The binder covers a largely hydrophobic surface of ImpM, a type VI secretion system protein from Niveibacterium: an exposed strand edge flanked by helices and loops. The third strand of this 70-residue minibinder pairs with that edge, and its two helices rest on neighbouring patches. All structures and outcomes here are computed rather than measured, and may not reflect real binding.

Target sequence: MAESQRALGPAWLDRYLTAPVWRFVLTPGVLGSQGWAGVLLPSVDRVGRYFPLTVCAPLDGVLLERATLDLLSSWLDRAEAAARACLAHDATVDGFEASLAAIGLPALFPAMPSQAANALLQRASPVELDRTASGPDLGTLADGVLAQVLRGYTLWWQAGGRAFLHQHLPAAARYTSMIDQTFGA

Starting binder: QSVIERAARAIQRVMRELGWDEEDEDEDEDTLVTIREVDDDGEPDFEITGYKIKGDVILVWKLNLFALWQ

In silico complex, binder last:
Amino acid sequence: MAESQRALGPAWLDRYLTAPVWRFVLTPGVLGSQGWAGVLLPSVDRVGRYFPLTVCAPLDGVLLERATLDLLSSWLDRAEAAARACLAHDATVDGFEASLAAIGLPALFPAMPSQAANALLQRASPVELDRTASGPDLGTLADGVLAQVLRGYTLWWQAGGRAFLHQHLPAAARYTSMIDQTFGA
Amino acid sequence: QSVIERAARAIQRVMRELGWDEEDEDEDEDTLVTIREVDDDGEPDFEITGYKIKGDVILVWKLNLFALWQ
């Protein structure tokens, strides 16, 4: 019996079928050499098997930093809409392919490494900082530190709801928490 | 190999068969590649479909997490 079925008991099916859409970013090295962004949502095949559906696209050189989510926001909205349309009872292969053609790829540039962030994380002293018109650029330093610390992690969130970081991909036990909005106490 | 490791290798095969890193005159042609894998009992482990649409690649995949929970 599946771990999520055991943890949730008789309510499992209702929780699975009403589970929220999760959005994600995978950093390079987690799932091959590319980064990935996409959506994960519940699905059932024609013979009643429960397979989560993932729609995702490759990212070139993505580091997790504050700007990443803003740049992906509209693409993720479209990817989520395409995924929901794919699961509609009146979906067609041609309709789904048209939805995919409309969403395109995320428009991201490879992030440049931060020399200051690298030096700081190696405990170097002094660490030279970039500047803005008004003083030292601590924002750029913060983004660089975040990107370095989060290498090898994956980011998961639901709109207006829970969010988490995971080292590598989540394990099967984590999926129980992802489908049950009340689980995780 | 774990299901996740096999899926990662299948994704790389899908990307290669779609020719996503090739620059040629057929990149406007829509194509797709599907790879399905089953466990020892013949139950689906995962299904991965890559779509190449107007030169863009979008990956649609299902991972049967239930095989890990049995």

Every substitution is made in the binder, and each design is compared with the parent sequence, the best design up to that point.

The first design changes glutamate 43 to lysine, leucine 59 to arginine and tryptophan 61 to tyrosine. The loop glutamate forms a salt bridge with target Arg49; on the pairing strand, the leucine meets target Trp36 and Cys56, and the tryptophan Leu31 and Thr54. The predicted effect on binding is a reduction. No reliable pose emerges, and the loss cannot be assigned to one substitution.

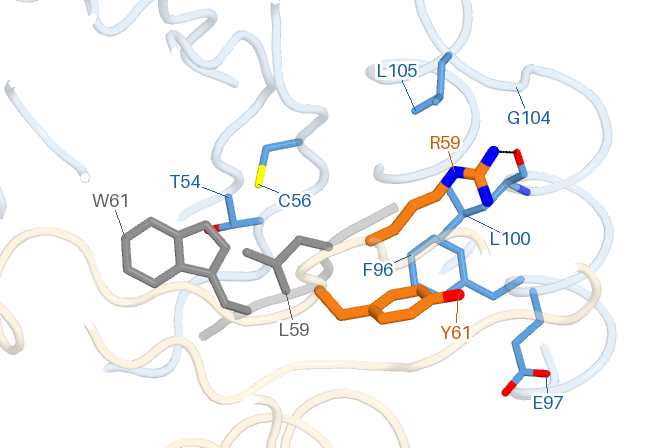
Tryptophan 61 to tyrosine and leucine 59 to arginine near target Thr54, Cys56 and Leu100, with old side chains gray, new ones orange and target residues blue. Only one of the repeated predictions is pictured each time, with dashes for its possible hydrogen bonds; the description keeps to bonds found in a majority of the models.

Leucine 59 to arginine alone replaces the side chain lying against target Trp36 and Cys56. In this mutant, predicted binding is diminished. Its placement is uncertain, but a long, charged side chain probably suits this hydrophobic spot poorly.

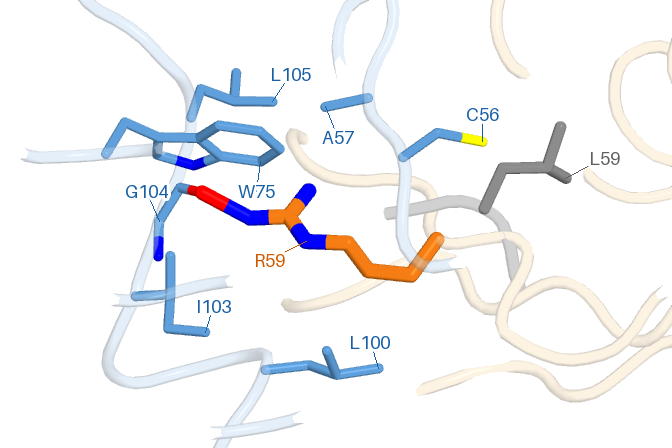
Leucine 59 to arginine near target Cys56, Leu100 and Ile103.

Isoleucine 53 to lysine alters a second-strand residue touching target Glu97, Leu100 and Ala101. The variant is predicted to perform worse than the parent sequence. It has no dependable pose; lost hydrophobic packing may outweigh any attraction to target Glu97.

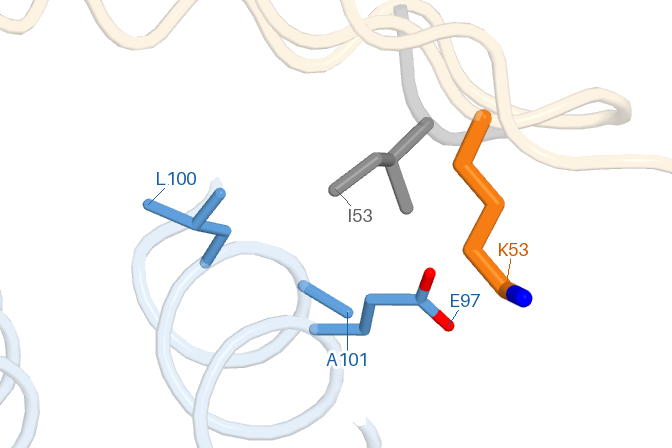
Isoleucine 53 to lysine beside target Glu97, Leu100 and Ala101.

The next design combines methionine 15 to phenylalanine, tyrosine 51 to phenylalanine and isoleucine 58 to tyrosine. On the target, the methionine touches Trp36 and Pro58, the tyrosine Phe96, Glu97 and Leu100, and the isoleucine Leu100 and Ile103. The modelled hold is looser than the parent's. The new contacts are unresolved, though added rings at positions 15 and 58 could crowd the interface.

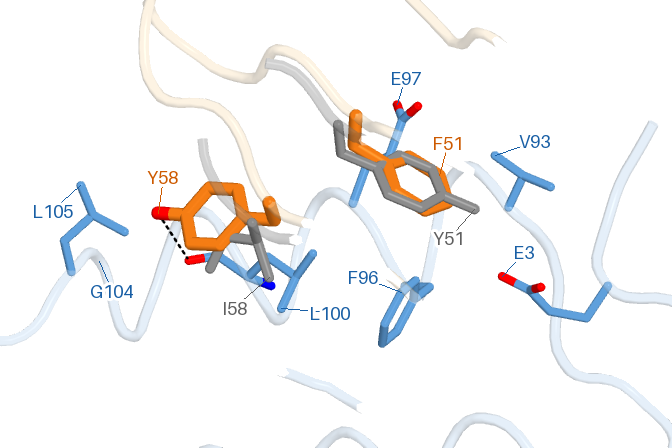
Isoleucine 58 to tyrosine and tyrosine 51 to phenylalanine near target Phe96, Glu97 and Leu100.

Methionine 15 to phenylalanine now comes with aspartate 56 to asparagine and glutamine 70 to tryptophan. The methionine reaches from the first helix to target Trp36 and Pro58, the aspartate meets target Leu105, and the terminal glutamine grazes target Met1. This is likely a poorer binder than the parent, by prediction. Without a trustworthy pose, the cause remains open.

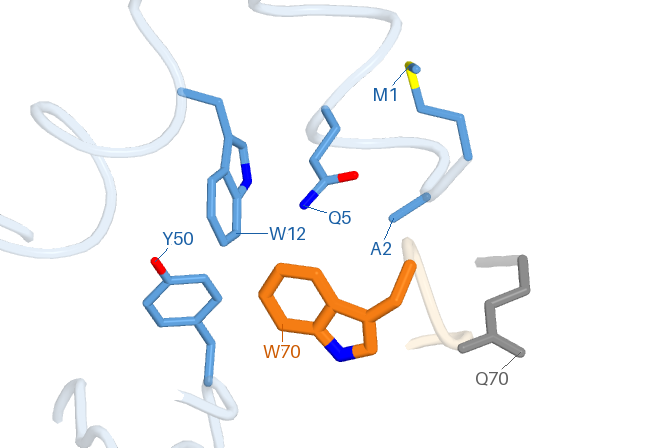
Glutamine 70 to tryptophan, overlaid on the parent's pose, near target Met1, Trp12 and Tyr50.

Another design changes alanine 8 to tyrosine, tryptophan 61 to tyrosine and lysine 62 to methionine. On the target, the alanine skims Leu31, the tryptophan covers Leu31 and Thr54, and the lysine lies along Phe51 and Leu53. The computed effect is a reduction in binding. The binder cannot be placed reliably, and tyrosine at position 61 is again not tested alone.

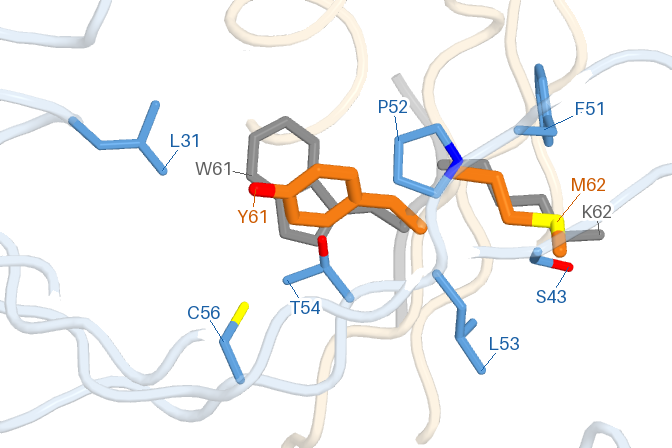
Tryptophan 61 to tyrosine and lysine 62 to methionine near target Leu31, Phe51, Leu53 and Thr54.

Tryptophan 61 to isoleucine removes the large ring resting on target Leu31 and Thr54. Predicted binding is greatly enhanced, and this becomes the parent sequence. The isoleucine gives up target Leu31 but keeps the packing and backbone hydrogen bond with Thr54, while binder Leu65 gains both kinds of contact with target Tyr50. A compact, beta-branched residue favors strand geometry and may let the binder seat more closely.

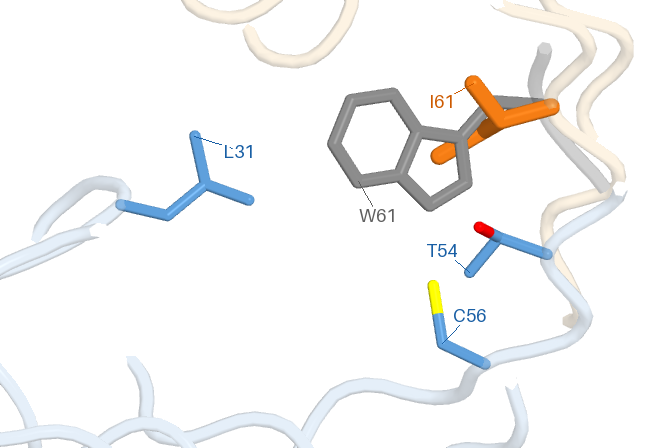
Tryptophan 61 to isoleucine beside target Leu31, Thr54 and Cys56.

Glutamine 12 to tyrosine, leucine 59 to glycine and leucine 65 to lysine follow together. The glutamine brushes target Leu31, Gly32 and Gln34; binder Leu59 meets target Trp36 and Cys56, and binder Leu65 meets target Tyr50, Pro52 and Tyr175. The variant is predicted to perform far worse than the parent. No pose is convincing, but glycine may loosen the strand while lysine brings charge into a hydrophobic patch.

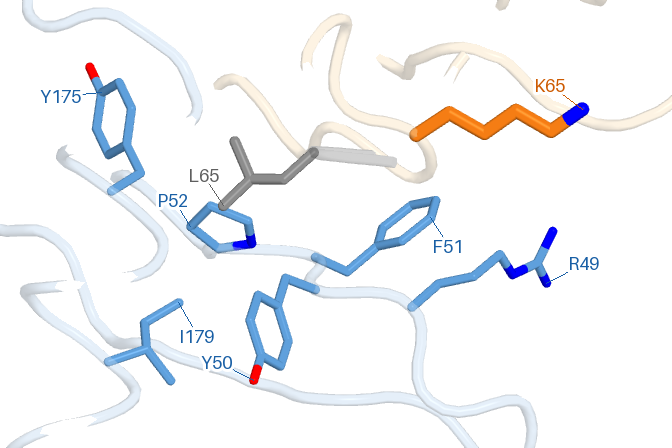
Leucine 65 to lysine, overlaid on the parent's pose, near target Tyr50, Pro52 and Tyr175.

Leucine 59 to valine shortens the side chain facing target Trp36 and Cys56. The modelled hold is firmer, and the substitution is carried forward. Valine keeps both contacts and the backbone hydrogen bond to Cys56. Binder Ile4 gains target Ala172 and Tyr175, while binder Ile58 and Leu65 lose target Leu100 and Tyr175, respectively. Valine's preference for strands may explain more than this exchange of contacts does.

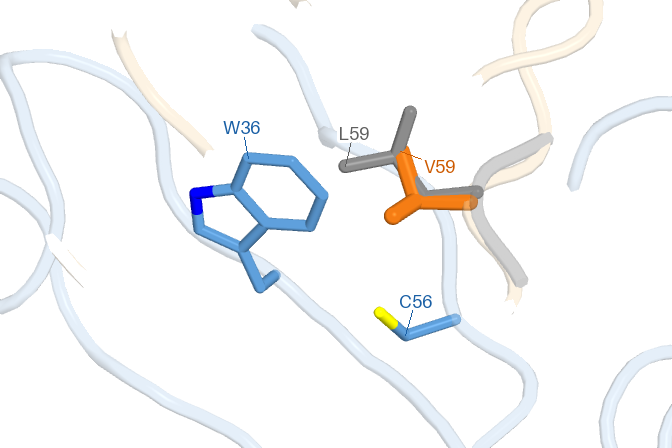
Leucine 59 to valine beside target Trp36 and Cys56.

The next design changes aspartate 30 to valine, aspartate 56 to arginine and tryptophan 69 to leucine. The first has no steady partner, the second touches target Leu105, and the third target Leu8, Trp12 and Thr176. The prediction is a better binder than the parent, so all three are kept. The valine reaches target Glu97; the arginine hydrogen-bonds to the backbone of target Ala101 and lies along Gly104 and Leu105; the leucine retains the tryptophan's partners. Broader coverage may help, though no substitution can be credited alone.

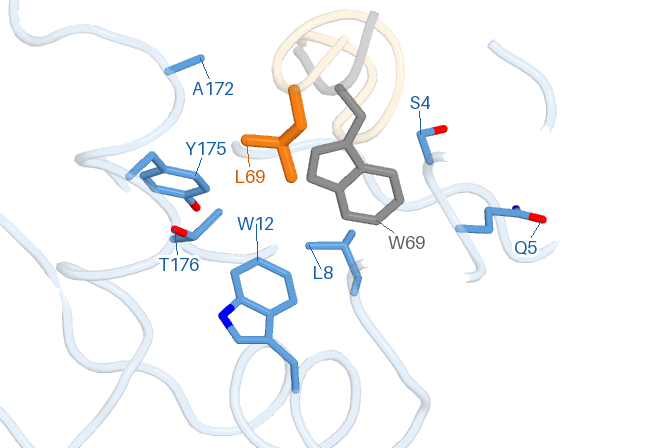
Tryptophan 69 to leucine among target Leu8, Trp12 and Thr176.

Leucine 32 to valine is combined with valine 59 to leucine and phenylalanine 66 to proline. On the target, the old residues respectively graze Glu97, rest on Trp36, and contact Leu8, Leu13 and Tyr50. The expected effect on binding is a reduction. Position 59 regains packing with target Cys56, but the proline touches only target Met1. Lost aromatic packing, a disturbed second helix and the return to leucine could all contribute.

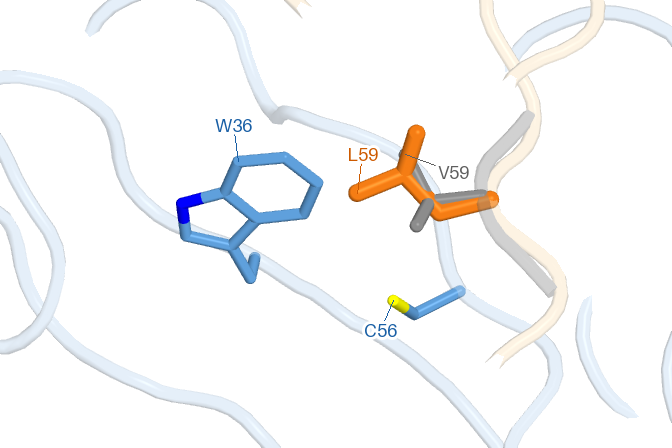
Valine 59 to leucine beside target Trp36 and Cys56.

Leucine 32 to methionine changes a first-strand residue that scarcely reaches target Glu97. Predicted binding is preserved, and the parent stays. Methionine finds no lasting contact, suggesting a peripheral position.

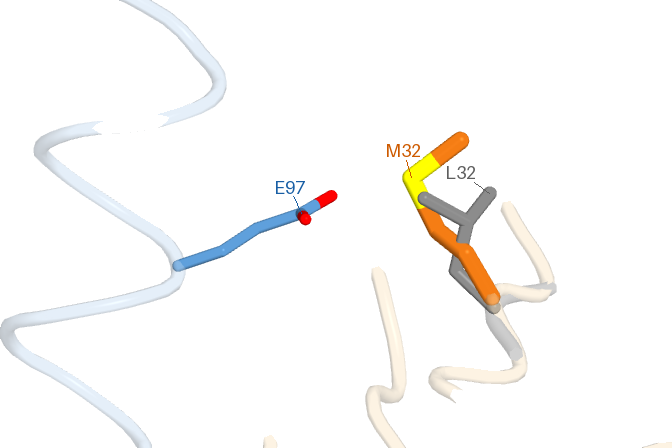
Leucine 32 to methionine near target Glu97.

Leucine 63 to phenylalanine, leucine 68 to lysine and glutamine 70 to valine come next. Binder Leu63 shares a backbone hydrogen bond with target Pro52, binder Leu68 covers target Ala172 and Tyr175, and the glutamine has no regular partner. The variant performs worse than the parent in prediction. Phenylalanine adds packing on target Pro52, but neither lysine nor valine engages steadily, and binder Glu43 and Pro44 lose target Arg49. These losses plausibly outweigh the gain.

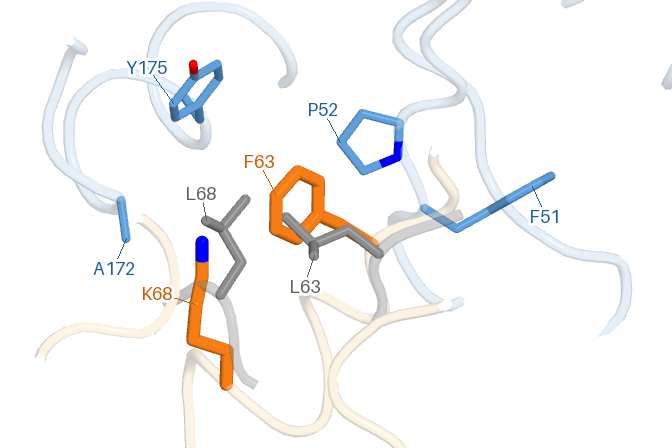
Leucine 63 to phenylalanine and leucine 68 to lysine near target Phe51, Pro52, Ala172 and Tyr175.

Leucine 68 to phenylalanine enlarges the second-helix side chain on target Ala172 and Tyr175. The modelled hold is neither firmer nor looser, so leucine stays. The ring keeps the same partners, suggesting that either hydrophobic shape serves.

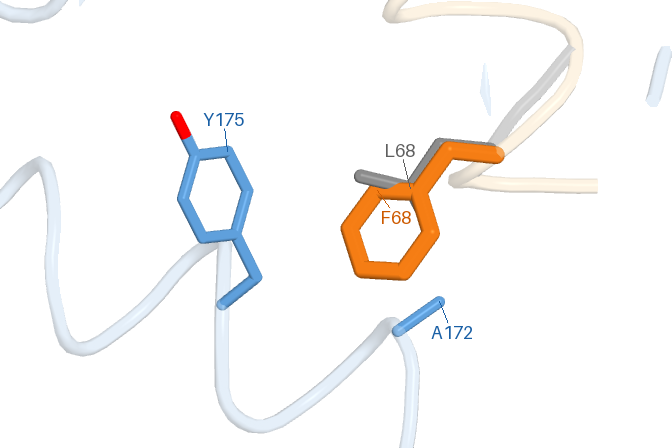
Leucine 68 to phenylalanine beside target Ala172 and Tyr175.

Leucine 63 to isoleucine alters the strand residue hydrogen-bonded to target Pro52. It is expected to be on par with the parent and is not kept. The bond persists, presumably because it needs only backbone atoms.

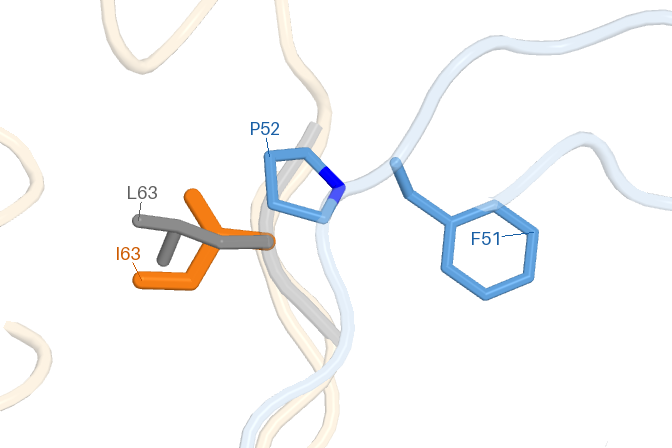
Leucine 63 to isoleucine near target Phe51 and Pro52.

Another design changes tryptophan 20 to serine, asparagine 64 to valine and leucine 69 to glutamine. On the target, the tryptophan touches Gln34, the asparagine Phe51, and the leucine Leu8, Trp12 and Thr176. The computed effect is reduced binding. Serine loses its contact, valine keeps target Phe51, and glutamine only brushes target Trp12 and Thr176. Binder Leu65 and Phe66 also lose packing, so a polar residue at position 69 may unseat the second helix.

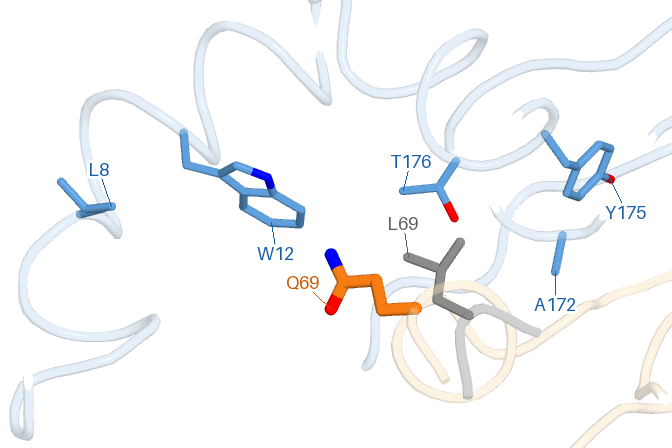
Leucine 69 to glutamine near target Leu8, Trp12 and Thr176.

Proline 44 to alanine trims a loop residue touching target Arg49 and Phe51. The mutant's modelled binding is preserved, and proline stays. Alanine retains only target Phe51, so the other packing contact appears dispensable.

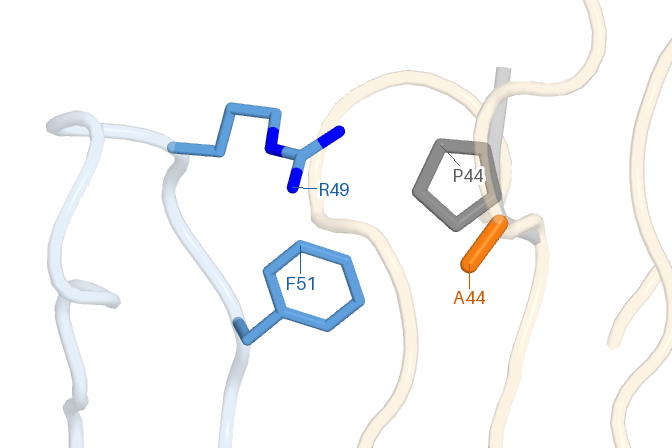
Proline 44 to alanine beside target Arg49 and Phe51.

Tryptophan 20 to glutamine replaces a loop residue leaning on target Gln34. The variant is predicted to perform on par with the parent, which is retained. Glutamine makes no stable contact, suggesting that the ring contributes little.

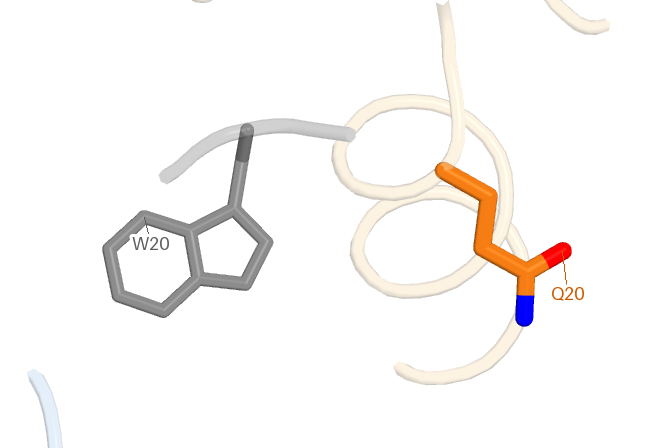
Tryptophan 20 to glutamine, with the parent overlaid on the new pose and no target residue close enough to draw.

The best design overall carries aspartate 30 to valine, aspartate 56 to arginine, leucine 59 to valine, tryptophan 61 to isoleucine and tryptophan 69 to leucine. It is predicted to bind far better than the start, with a confidently modelled interface.

Final binder: QSVIERAARAIQRVMRELGWDEEDEDEDEVTLVTIREVDDDGEPDFEITGYKIKGRVIVVIKLNLFALLQ

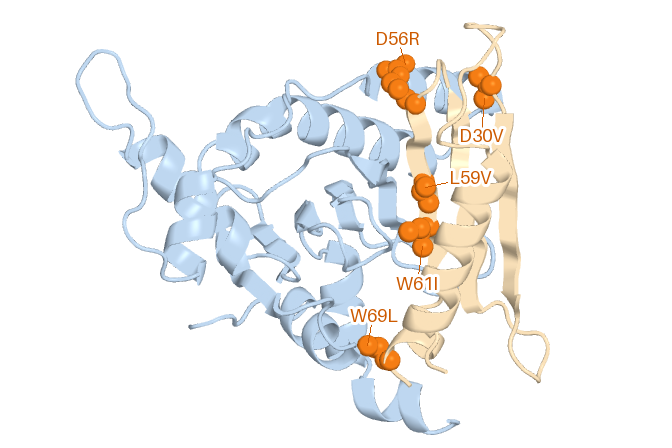
The final complex, with the target pale blue, the binder pale orange and side chains that differ from the start as orange spheres.

The predictions favor a binder strand whose positions 59, 61 and 63 pair through the backbone with target Cys56, Thr54 and Pro52. Compact, beta-branched side chains at binder Val59 and Ile61 have the clearest support, each having been tested alone. They also favor hydrophobic packing on either side: binder Ile53 against target Leu100 and Ala101, and binder Leu65, Phe66, Leu68 and Leu69 around target Trp12, Tyr50 and Tyr175. The case for that helical face, and for binder Val30 and Arg56, rests mostly on combined substitutions.

Binder positions 20, 32, 44, 63 and 68 tolerate the single substitutions tried, without predicted gain. The predictions argue against lysine at 53 and arginine at 59 and, less directly, against glycine in the pairing strand and proline, charged or polar residues on the second helix's contact face.